Target, the addiction module antidote protein from Cyanophyceae: MKLRDISETFEADLQDSEFVQVYLEEAMHDGTPNLLVALRNVIQANEGMADIAQEVGVGRESLYKTLSETGNPHFATIEKVIKALGLRLTIAPAAMAKASSI

Starting nanobody, numbered sequentially along the chain: QVQLQESGGGLVQPGGSLRLSCAASGFTSRFYALSWVRQAPGEGREWVSSIQVAWGEIFYAKSVKGRFTIARDNVKNTLYLLMDSLKSDDTAVYYCAKSREPRDLENASWGQGTQVTVSS

The two are predicted to dock like this:
């Protein structure tokens, strides 16, 4: 039995728009470090590192380091990256806490 | 190097249909929009429709919504504009454009254009 490399399957999923939207939303819920890495993963899976870096106005290596678990970009930088990916930020009311029924 | 080449323009009667094509090449990533933009004689350029290539989001100008359909063939890298219920005020040169954001005409790369004439 032959199994696909997990990294190859994940990389293919990061080229799918529905998967990417859920992936980035979940990463945002997990916190900023996870979001930064998730953005980098999406960019890399779409061979976009040089393209996005140019659009944001930084070097490719600088963007890579900025989009890391230890990166600390200004929000304006994150907004530029998201817009350069052809995505937009939206705001929704927080989900209601699950009603306690027990 | 981005290259855009439109085709499929012509003369058509009011109420008729036409399909425009744009062969697009030279892109290094999927993070861009492709647009149709038209210019009537003596007028400025008017945005018609866009598609965000990576994610498939589609936009139309109010004046063409319901009559025009934008589509893209990912394999051939070809953009289409299917125009139905054509009116005389749809007469224009139609351009294919590439930009980072939909409708961003100021920072777009442009094709040569194809003439559409709607006349009885």
């Amino acid at each position: 039995m032959k199994l696909r490399d997990i990294s190859e399957t994940f990389e293919a999923d990061l080229q799918d728009s529905e998967f990417v939207q859920v992936y980035l939303e979940e990463a945002m819920h997990d916190g900023t470090p996870n979001l930064l890495v998730a953005l980098r993963n999406v960019i890399q899976a779409n061979e976009g590192m040089a393209d996005i870096a140019q659009e944001v106005g930084v070097g490719r290596e600088s963007l890579y380091k900025t989009l890391s678990e230890t990166g600390n970009p200004h929000f304006a930088t994150i907004e530029k990256v998201i817009k350069a990916l052809g995505l937009r930020l939206t705001i929704a009311p927080a989900a209601m806490a699950k009603a306690s029924s027990i | 190097q981005v290259q855009l080449q439109e085709s499929g323009g012509g003369l058509v009667q009011p109420g008729g249909s036409l399909r425009l094509s744009c062969a697009a090449s030279g892109f290094t990533s999927r993070f861009y929009a492709l647009s149709w933009v038209r210019q009537a004689p003596g007028e400025g350029r008017e945005w018609v429709s866009s598609i965000q290539v990576a994610w498939g989001e589609i936009f139309y100008a109010k004046s063409v919504k319901g009559r025009f359909t934008i589509a893209r063939d990912n394999v051939k890298n070809t953009l289409y504009l299917l125009m139905d219920s054509l009116k005389s005020d749809d007469t224009a040169v139609y351009y294919c454009a590439k930009s980072r954001e939909p409708r961003d005409l100021e920072n777009a790369s442009w094709g040569q254009g194809t003439q559409v004439t709607v006349s009885s």

All structures and binding outcomes here were predicted from modelled interfaces, and none was measured.

## Variant 1

With Arg100 to Leu and Arg103 to Ala installed in CDR3, the nanobody was predicted to be a far poorer binder than the starting design, which stayed the current lead. Arg100 had formed salt bridges with the target's Asp51 and Glu55, rested against Glu55 and Ala84, and hydrogen-bonded to the Ala84 backbone. Arg103 had no stable partner. The variant could not be placed reliably on the target. Losing a positive charge beside two carboxylates seemed the likelier cause, although neither mutation was tested alone.

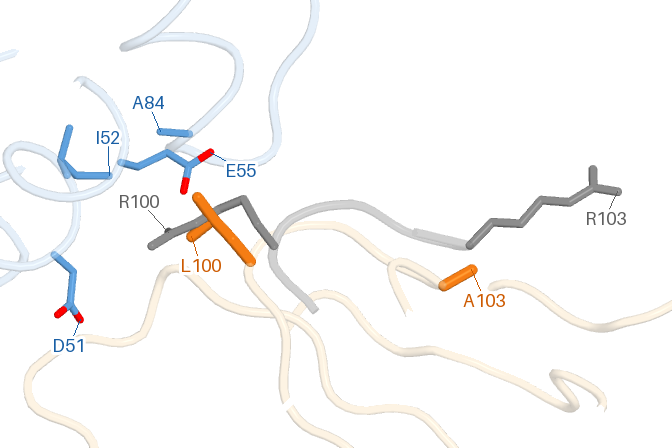
Arg100 to Leu and Arg103 to Ala, with old side chains in gray, new ones in orange, and target Asp51, Ile52, Glu55 and Ala84 in blue. These views use one predicted model apiece and draw its polar contacts as dashes; a bond that most other predictions lack is treated as absent in the text.

## Variant 2

Relative to the current lead, Ser29 to Gly in CDR1 and Arg100 to Tyr greatly weakened the predicted association. The binder's Ser29 and Arg100 had both engaged target Asp51, through a hydrogen bond and a salt bridge respectively. Glycine has no hydroxyl and tyrosine no positive charge, so the pair probably deprived that aspartate of both partners. No dependable binding mode emerged.

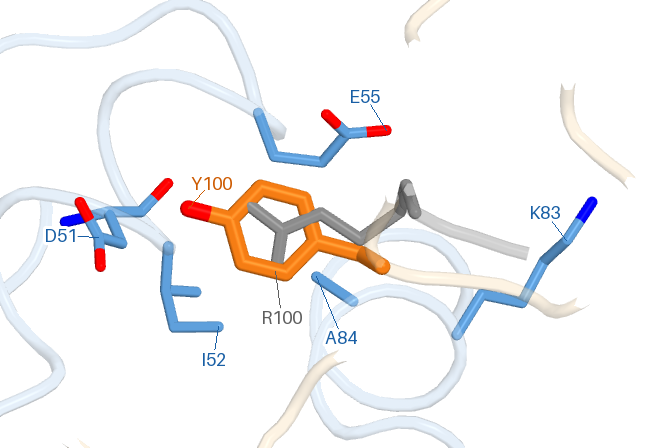
Arg100 to Tyr, shown with target Asp51, Glu55, Lys83 and Ala84.

## Variant 3

With Phe31 to Tyr in CDR1 and Trp55 to Ala in CDR2, predicted binding fell sharply. Phe31 had nestled against target Asn46, Gly48, Ile52 and Leu85. Trp55 had covered target Ser17, Val20, Gly86 and Leu87 while hydrogen-bonding to the Leu85 backbone. The variant's placement was uncertain, but alanine could hardly fill the space of an indole, and the new hydroxyl at position 31 may have suited its partly hydrophobic surroundings poorly.

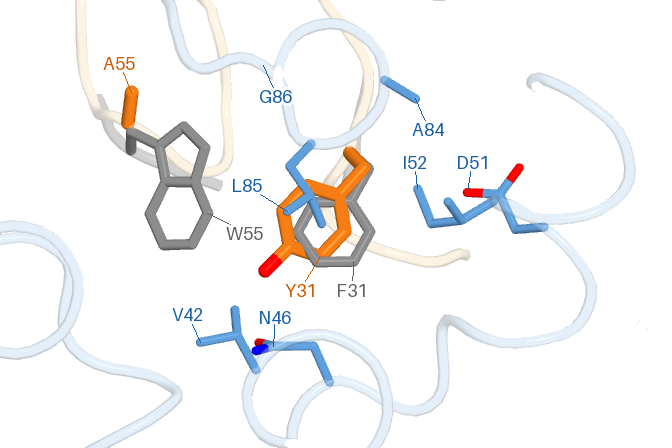
Phe31 to Tyr and Trp55 to Ala, overlaid on the earlier pose with target Asn46, Ile52, Leu85 and Gly86.

## Variant 4

After Arg30 to Tyr and Trp55 to Ser, modelled binding was far worse than that of the current lead. The binder's Arg30 had donated a hydrogen bond to the backbone of target Gln15, and no trustworthy complex showed what tyrosine did instead. Shrinking Trp55 had now accompanied a large loss twice, which suggested that its broad ring system mattered, though a second mutation was present each time.

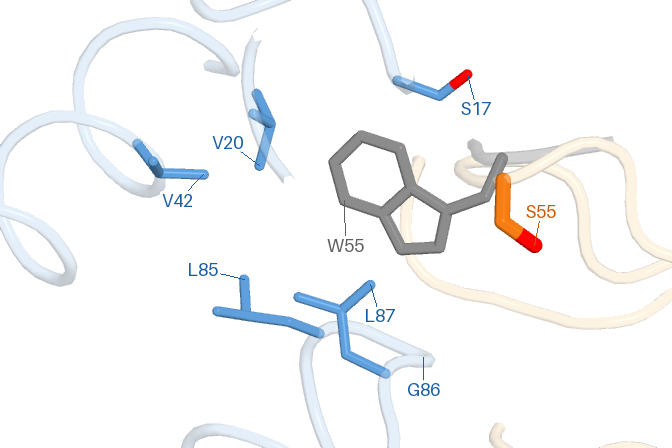
Trp55 to Ser, overlaid on the earlier pose with target Ser17, Val20, Leu85 and Leu87.

## Variant 5

Carrying Ser29 to Lys and Arg30 to Ser, the nanobody was expected to be a much weaker binder. These CDR1 neighbours had hydrogen-bonded to target Asp51 and the Gln15 backbone, respectively, and the variant found no convincing orientation. The loop kept its net charge, so the result hinted that it mattered which position held the small polar residue and which held the long basic one.

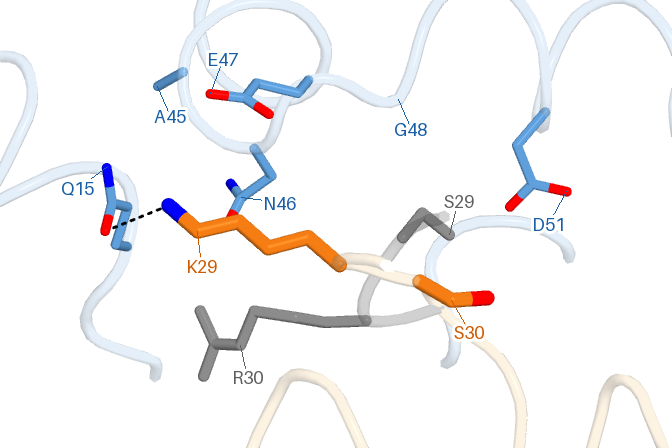
Ser29 to Lys and Arg30 to Ser, shown with target Gln15, Glu47 and Asp51.

## Variant 6

Compared with the current lead, Glu57 to Leu in CDR2 and Leu105 to Phe in CDR3 severely weakened the computed association. Glu57 had formed a salt bridge with target Arg88, which leucine cannot do. Leu105 had made no lasting contact, so a bulkier ring there might have acted through the shape of the loop. Without a reliable model of the complex, the two effects could not be separated.

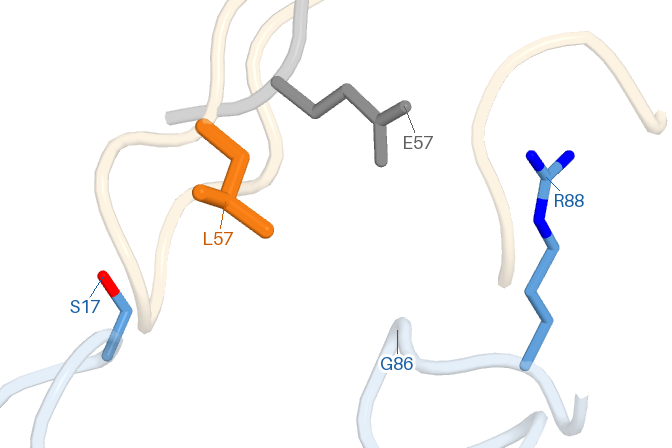
Glu57 to Leu, shown with target Ser17, Gly86 and Arg88.

## Variant 7

With Gln52 to Lys and Glu101 to Tyr, predicted binding dropped steeply, and the starting design remained the current lead. The binder's Gln52 had only grazed target Leu85 and Gly86, and its Glu101 had just reached target Lys83. Such faint contacts did not explain so large a loss, and the variant's own placement was too uncertain to help.

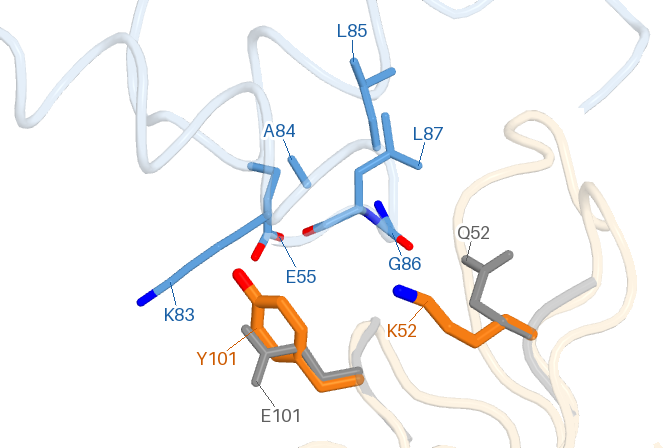
Gln52 to Lys and Glu101 to Tyr, overlaid on the earlier pose with target Glu55, Lys83, Leu85 and Gly86.

## Variant 8

After Ala54 to Phe in CDR2 and Pro102 to Leu in CDR3, predicted binding was better than that of the current lead, and both mutations were carried forward. Neither original residue had touched the target consistently. Phe54 now lay against target Gln15, Ser17 and Val20, and its neighbour Trp55 gained packing with target Gln21. Leu102 had no stable contact in this model. A wider aromatic surface over the target's Val20 region was the most visible explanation, although removing a proline could also have let CDR3 relax.

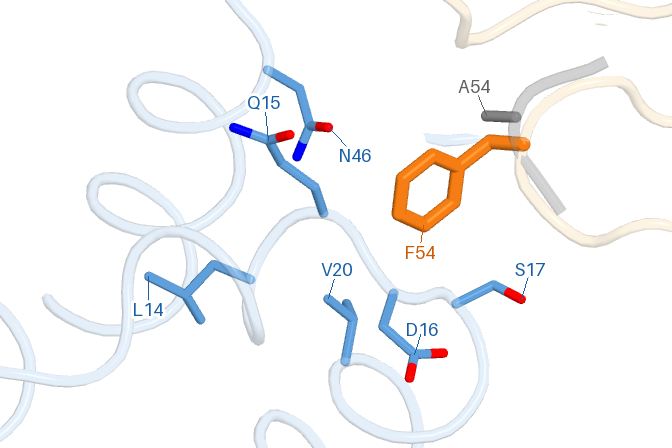
Ala54 to Phe, shown with target Gln15, Ser17 and Val20.

## Variant 9

With Ser99 to Gln and Asp104 to Gly in place, the nanobody was predicted to be a superior binder and became the current lead. Neither CDR3 position held a steady contact before or after, but the interface shifted elsewhere. The binder's Gln52 gained a hydrogen bond to the backbone of target Gly86. Its Glu101 began packing against target Ala84 and bonding through its own backbone to target Glu55, while Arg100 lost its salt bridge to that glutamate. The benefit was presumably indirect, perhaps because glycine allowed a different loop conformation.

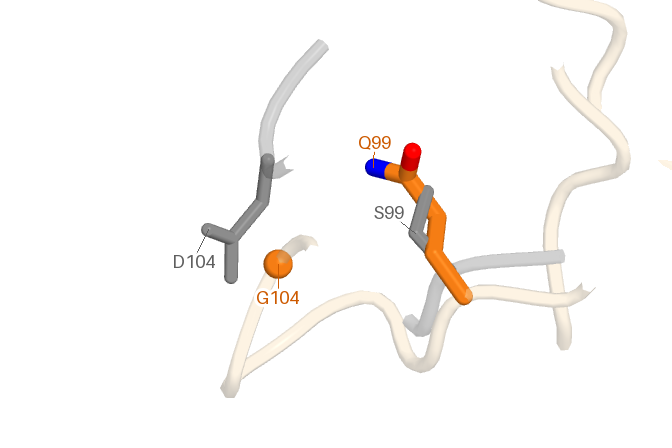
Ser99 to Gln and Asp104 to Gly, with no target residue close enough to be drawn.

## Variant 10

Relative to the current lead, Phe54 to Tyr and Arg100 to Ser drastically weakened the modelled association. Phe54 had covered target Gln15, Ser17 and Val20, while Arg100 had still paired with target Asp51 and leaned on Glu55. The variant gave no credible complex. Tyrosine kept the ring, whereas serine gave up both reach and charge, so position 100 was the stronger suspect, in line with the leucine and tyrosine tried there earlier.

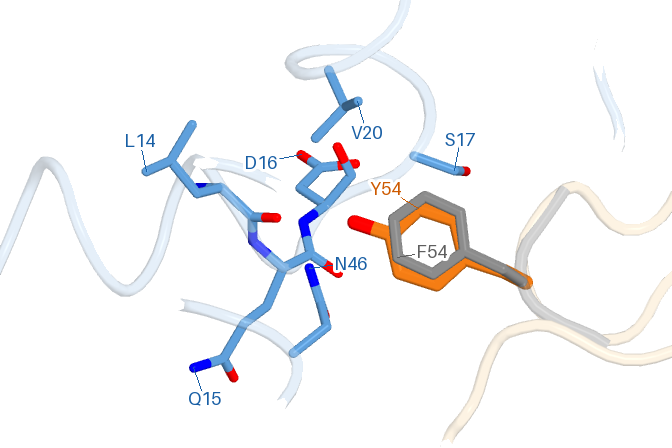
Phe54 to Tyr, overlaid on the earlier pose with target Gln15, Ser17 and Val20.

## Variant 11

With Arg30 to Asn and Arg103 to His, computed binding became much weaker. Arg30 had retained its hydrogen bond to the backbone of target Gln15, and Arg103 had only brushed target Gln54 and Glu55. The new contacts could not be assigned with confidence. Removing two positive charges near acidic parts of the target may have contributed, as may the shorter reach of asparagine.

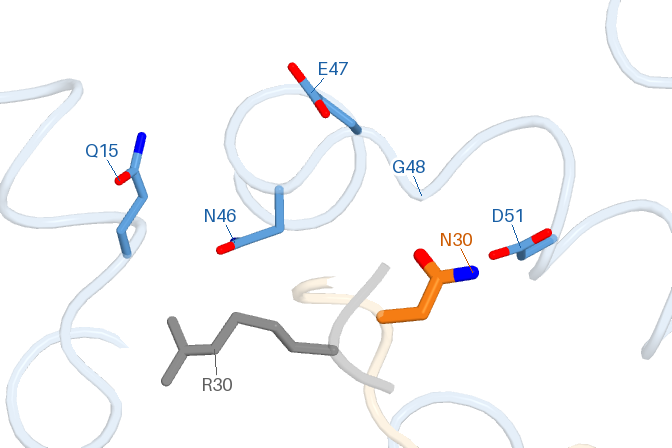
Arg30 to Asn, overlaid on the earlier pose with target Gln15, Glu47 and Asp51.

## Variant 12

Following Val53 to Ile and Arg103 to Ser, predicted binding surpassed that of the current lead, and both mutations were kept. Position 53 in CDR2 made no consistent contact with either side chain. Ser103 replaced the arginine's glancing contacts with a hydrogen bond from its own backbone to target Glu55. Since that bond used the main chain, a smaller residue may simply have let CDR3 settle closer to the target helix, though an indirect contribution from Ile53 remained possible.

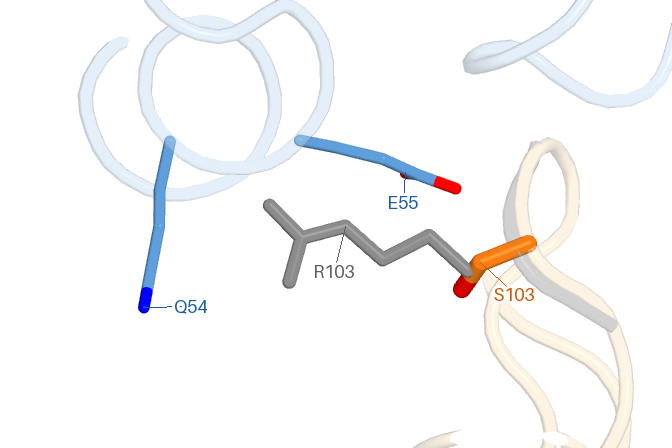
Arg103 to Ser, shown with target Gln54 and Glu55.

## Variant 13

With Thr28 to His and Glu101 to Asn installed, the nanobody was predicted to be a roughly equivalent binder, and the current lead was retained. Thr28 had been hydrogen-bonding to target Asp51, whereas His28 only skimmed Glu47 and Asp51. Asn101 preserved the backbone bond to target Glu55 and the packing against Ala84 and Gly86, and added a hydrogen bond to the Ala84 backbone. The lost and gained bonds may have cancelled, or neither may have mattered much.

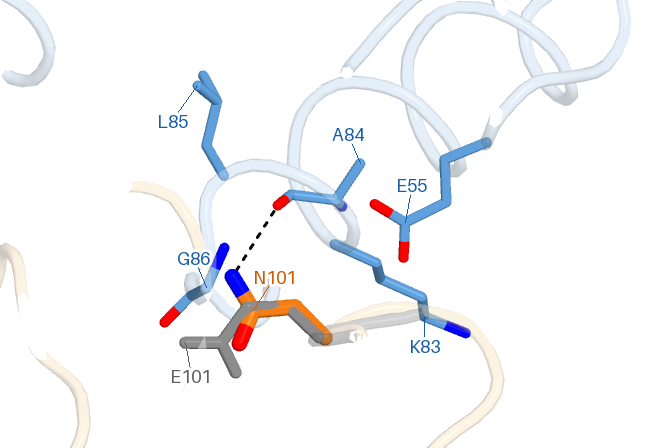
Glu101 to Asn, shown with target Glu55, Ala84 and Gly86.

## Variant 14

Against the current lead, Phe54 to Thr and Glu101 to Gln greatly reduced the predicted association. Gln101 reproduced the glutamate's contacts with target Glu55, Ala84 and Gly86. Thr54, however, scarcely reached target Ser17, where the phenyl ring had spanned Gln15, Ser17 and Val20, and the binder's Trp55 lost its packing with target Gln21. This undid the contacts gained in variant 8 and pointed to the missing ring as the probable cause.

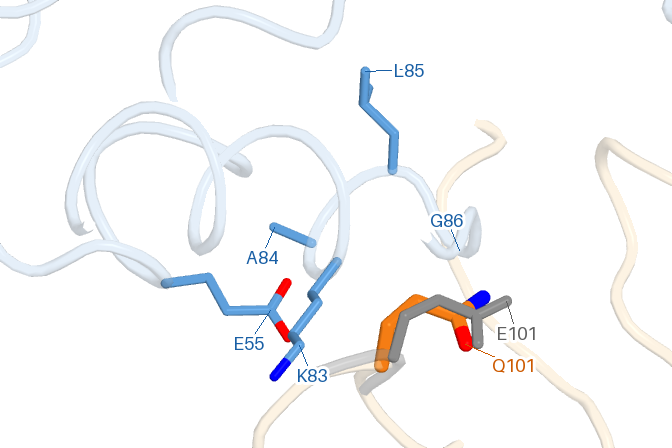
Glu101 to Gln, shown with target Glu55, Ala84 and Gly86.

## Variant 15

With Phe31 to Asn and Trp55 to Leu, modelled binding deteriorated badly. Phe31 had still sat among target Asn46, Gly48, Ile52 and Leu85, while Trp55 had bridged the target's Val20 helix and its Gly86 and Leu87 loop. No well-defined complex was obtained. Asparagine offers little nonpolar surface, and leucine, although hydrophobic, lacks both the breadth of an indole and its hydrogen-bond donor. Either mutation could have been responsible.

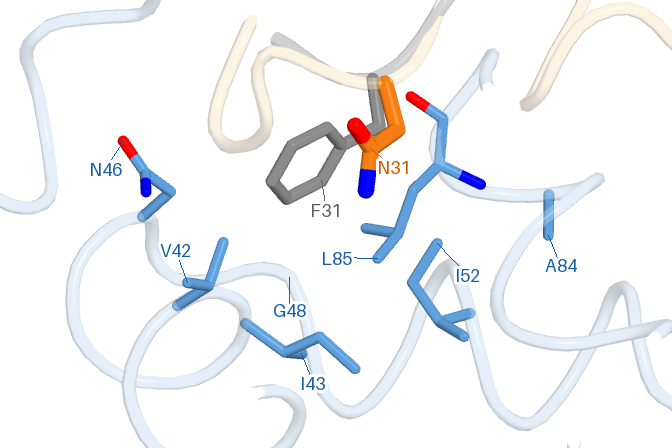
Phe31 to Asn, overlaid on the earlier pose with target Asn46, Gly48, Ile52 and Leu85.

## Variant 16

After Phe54 to Ala and Ser103 to Gly, expected binding was far below that of the current lead. Alanine removed the ring that had covered target Gln15, Ser17 and Val20, and the variant could not be positioned with any certainty. Glycine could in principle keep Ser103's backbone bond to target Glu55, but beside the binder's Gly104 it may have left CDR3 too flexible. The starting design had reached a defined pose with Ala54, so the lost ring might not have been the whole explanation.

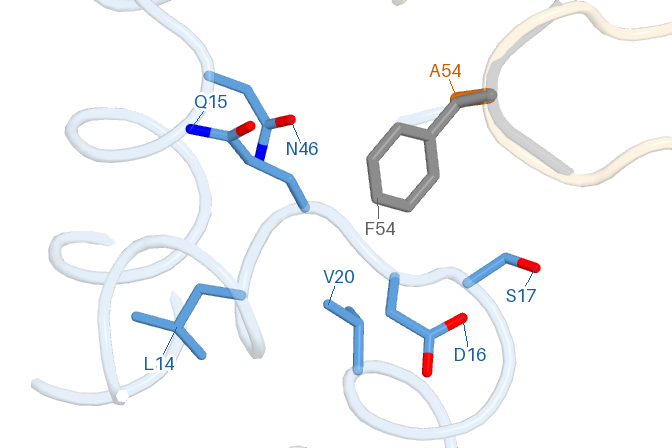
Phe54 to Ala, shown with target Gln15, Ser17 and Val20.

## Variant 17

Bearing Ser29 to Asn and Arg30 to Lys, the nanobody was predicted to bind about as well as the current lead, which stayed in place. Asn29 maintained the hydrogen bond to target Asp51 and added packing against Gly48. Lys30 gave up the bond to the backbone of target Gln15 and found no steady partner, while the binder's Arg100 regained its salt bridge with target Glu55. The Gln15 bond therefore looked dispensable here. Unlike the tyrosine, serine and asparagine tried at position 30, lysine kept a long, positive side chain, which may have been the more important feature.

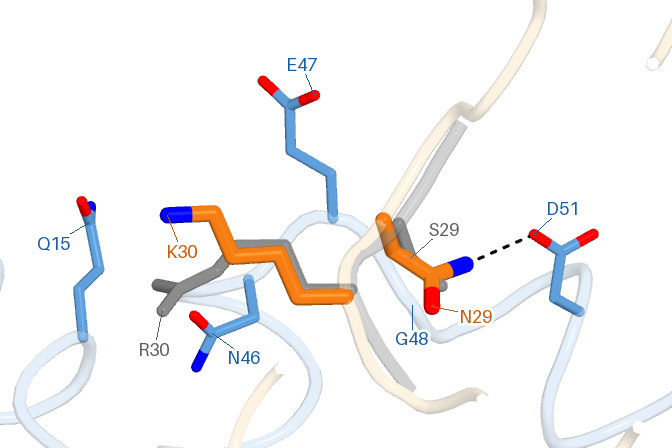
Ser29 to Asn and Arg30 to Lys, shown with target Gln15, Gly48 and Asp51.

## The final design and what the predictions favored

The best design overall was variant 12, predicted to bind far better than the start, with a confidently modelled interface. It carried Val53 to Ile, Ala54 to Phe, Ser99 to Gln, Pro102 to Leu, Arg103 to Ser and Asp104 to Gly.

Final sequence: QVQLQESGGGLVQPGGSLRLSCAASGFTSRFYALSWVRQAPGEGREWVSSIQIFWGEIFYAKSVKGRFTIARDNVKNTLYLLMDSLKSDDTAVYYCAKQRELSGLENASWGQGTQVTVSS

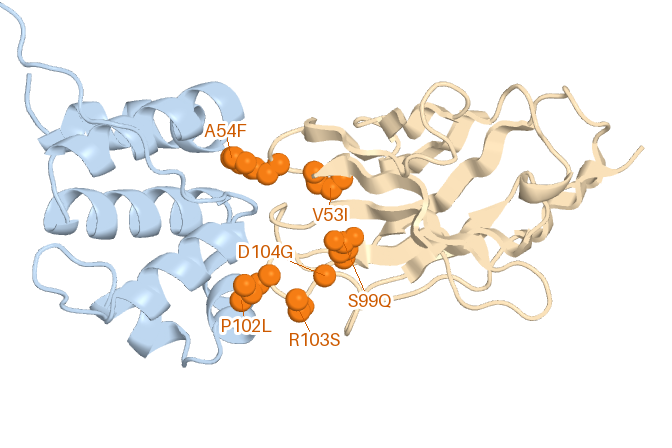
The whole final complex, with the target in pale blue, the binder in pale orange, and side chains that differ from the start as orange spheres.

Because mutations always came in pairs, the preferences at single positions were inferences. Most clearly, the predictions favored three aromatic residues on the binder: Phe31 against target Ile52 and Leu85, Phe54 over target Gln15, Ser17 and Val20, and Trp55 reaching from target Val20 and Gln21 to Leu87. Beside them, the binder's Gln52 supplied a hydrogen bond to the backbone of target Gly86.

They also favored hydrogen-bond donors facing the target's acidic helix. Target Asp51 was met by the binder's Thr28 and Ser29, with asparagine tolerated at 29. Target Glu55 was held by the backbone of binder residues 101 to 103, an arrangement that appeared as positions 103 and 104 became smaller. Leu102, initially without a stable contact, ended up packed against target Glu55, Lys80, Lys83 and Ala84. Arginine remained the preferred residue at binder position 100, although in the final model it only lay against target Glu55, so its length may have counted alongside its charge.

The changes to avoid, as far as the predictions went, were shrinking the aromatics at binder positions 31, 54 and 55, putting neutral residues at 30 or 100 and, on thinner evidence, removing the acid at 57.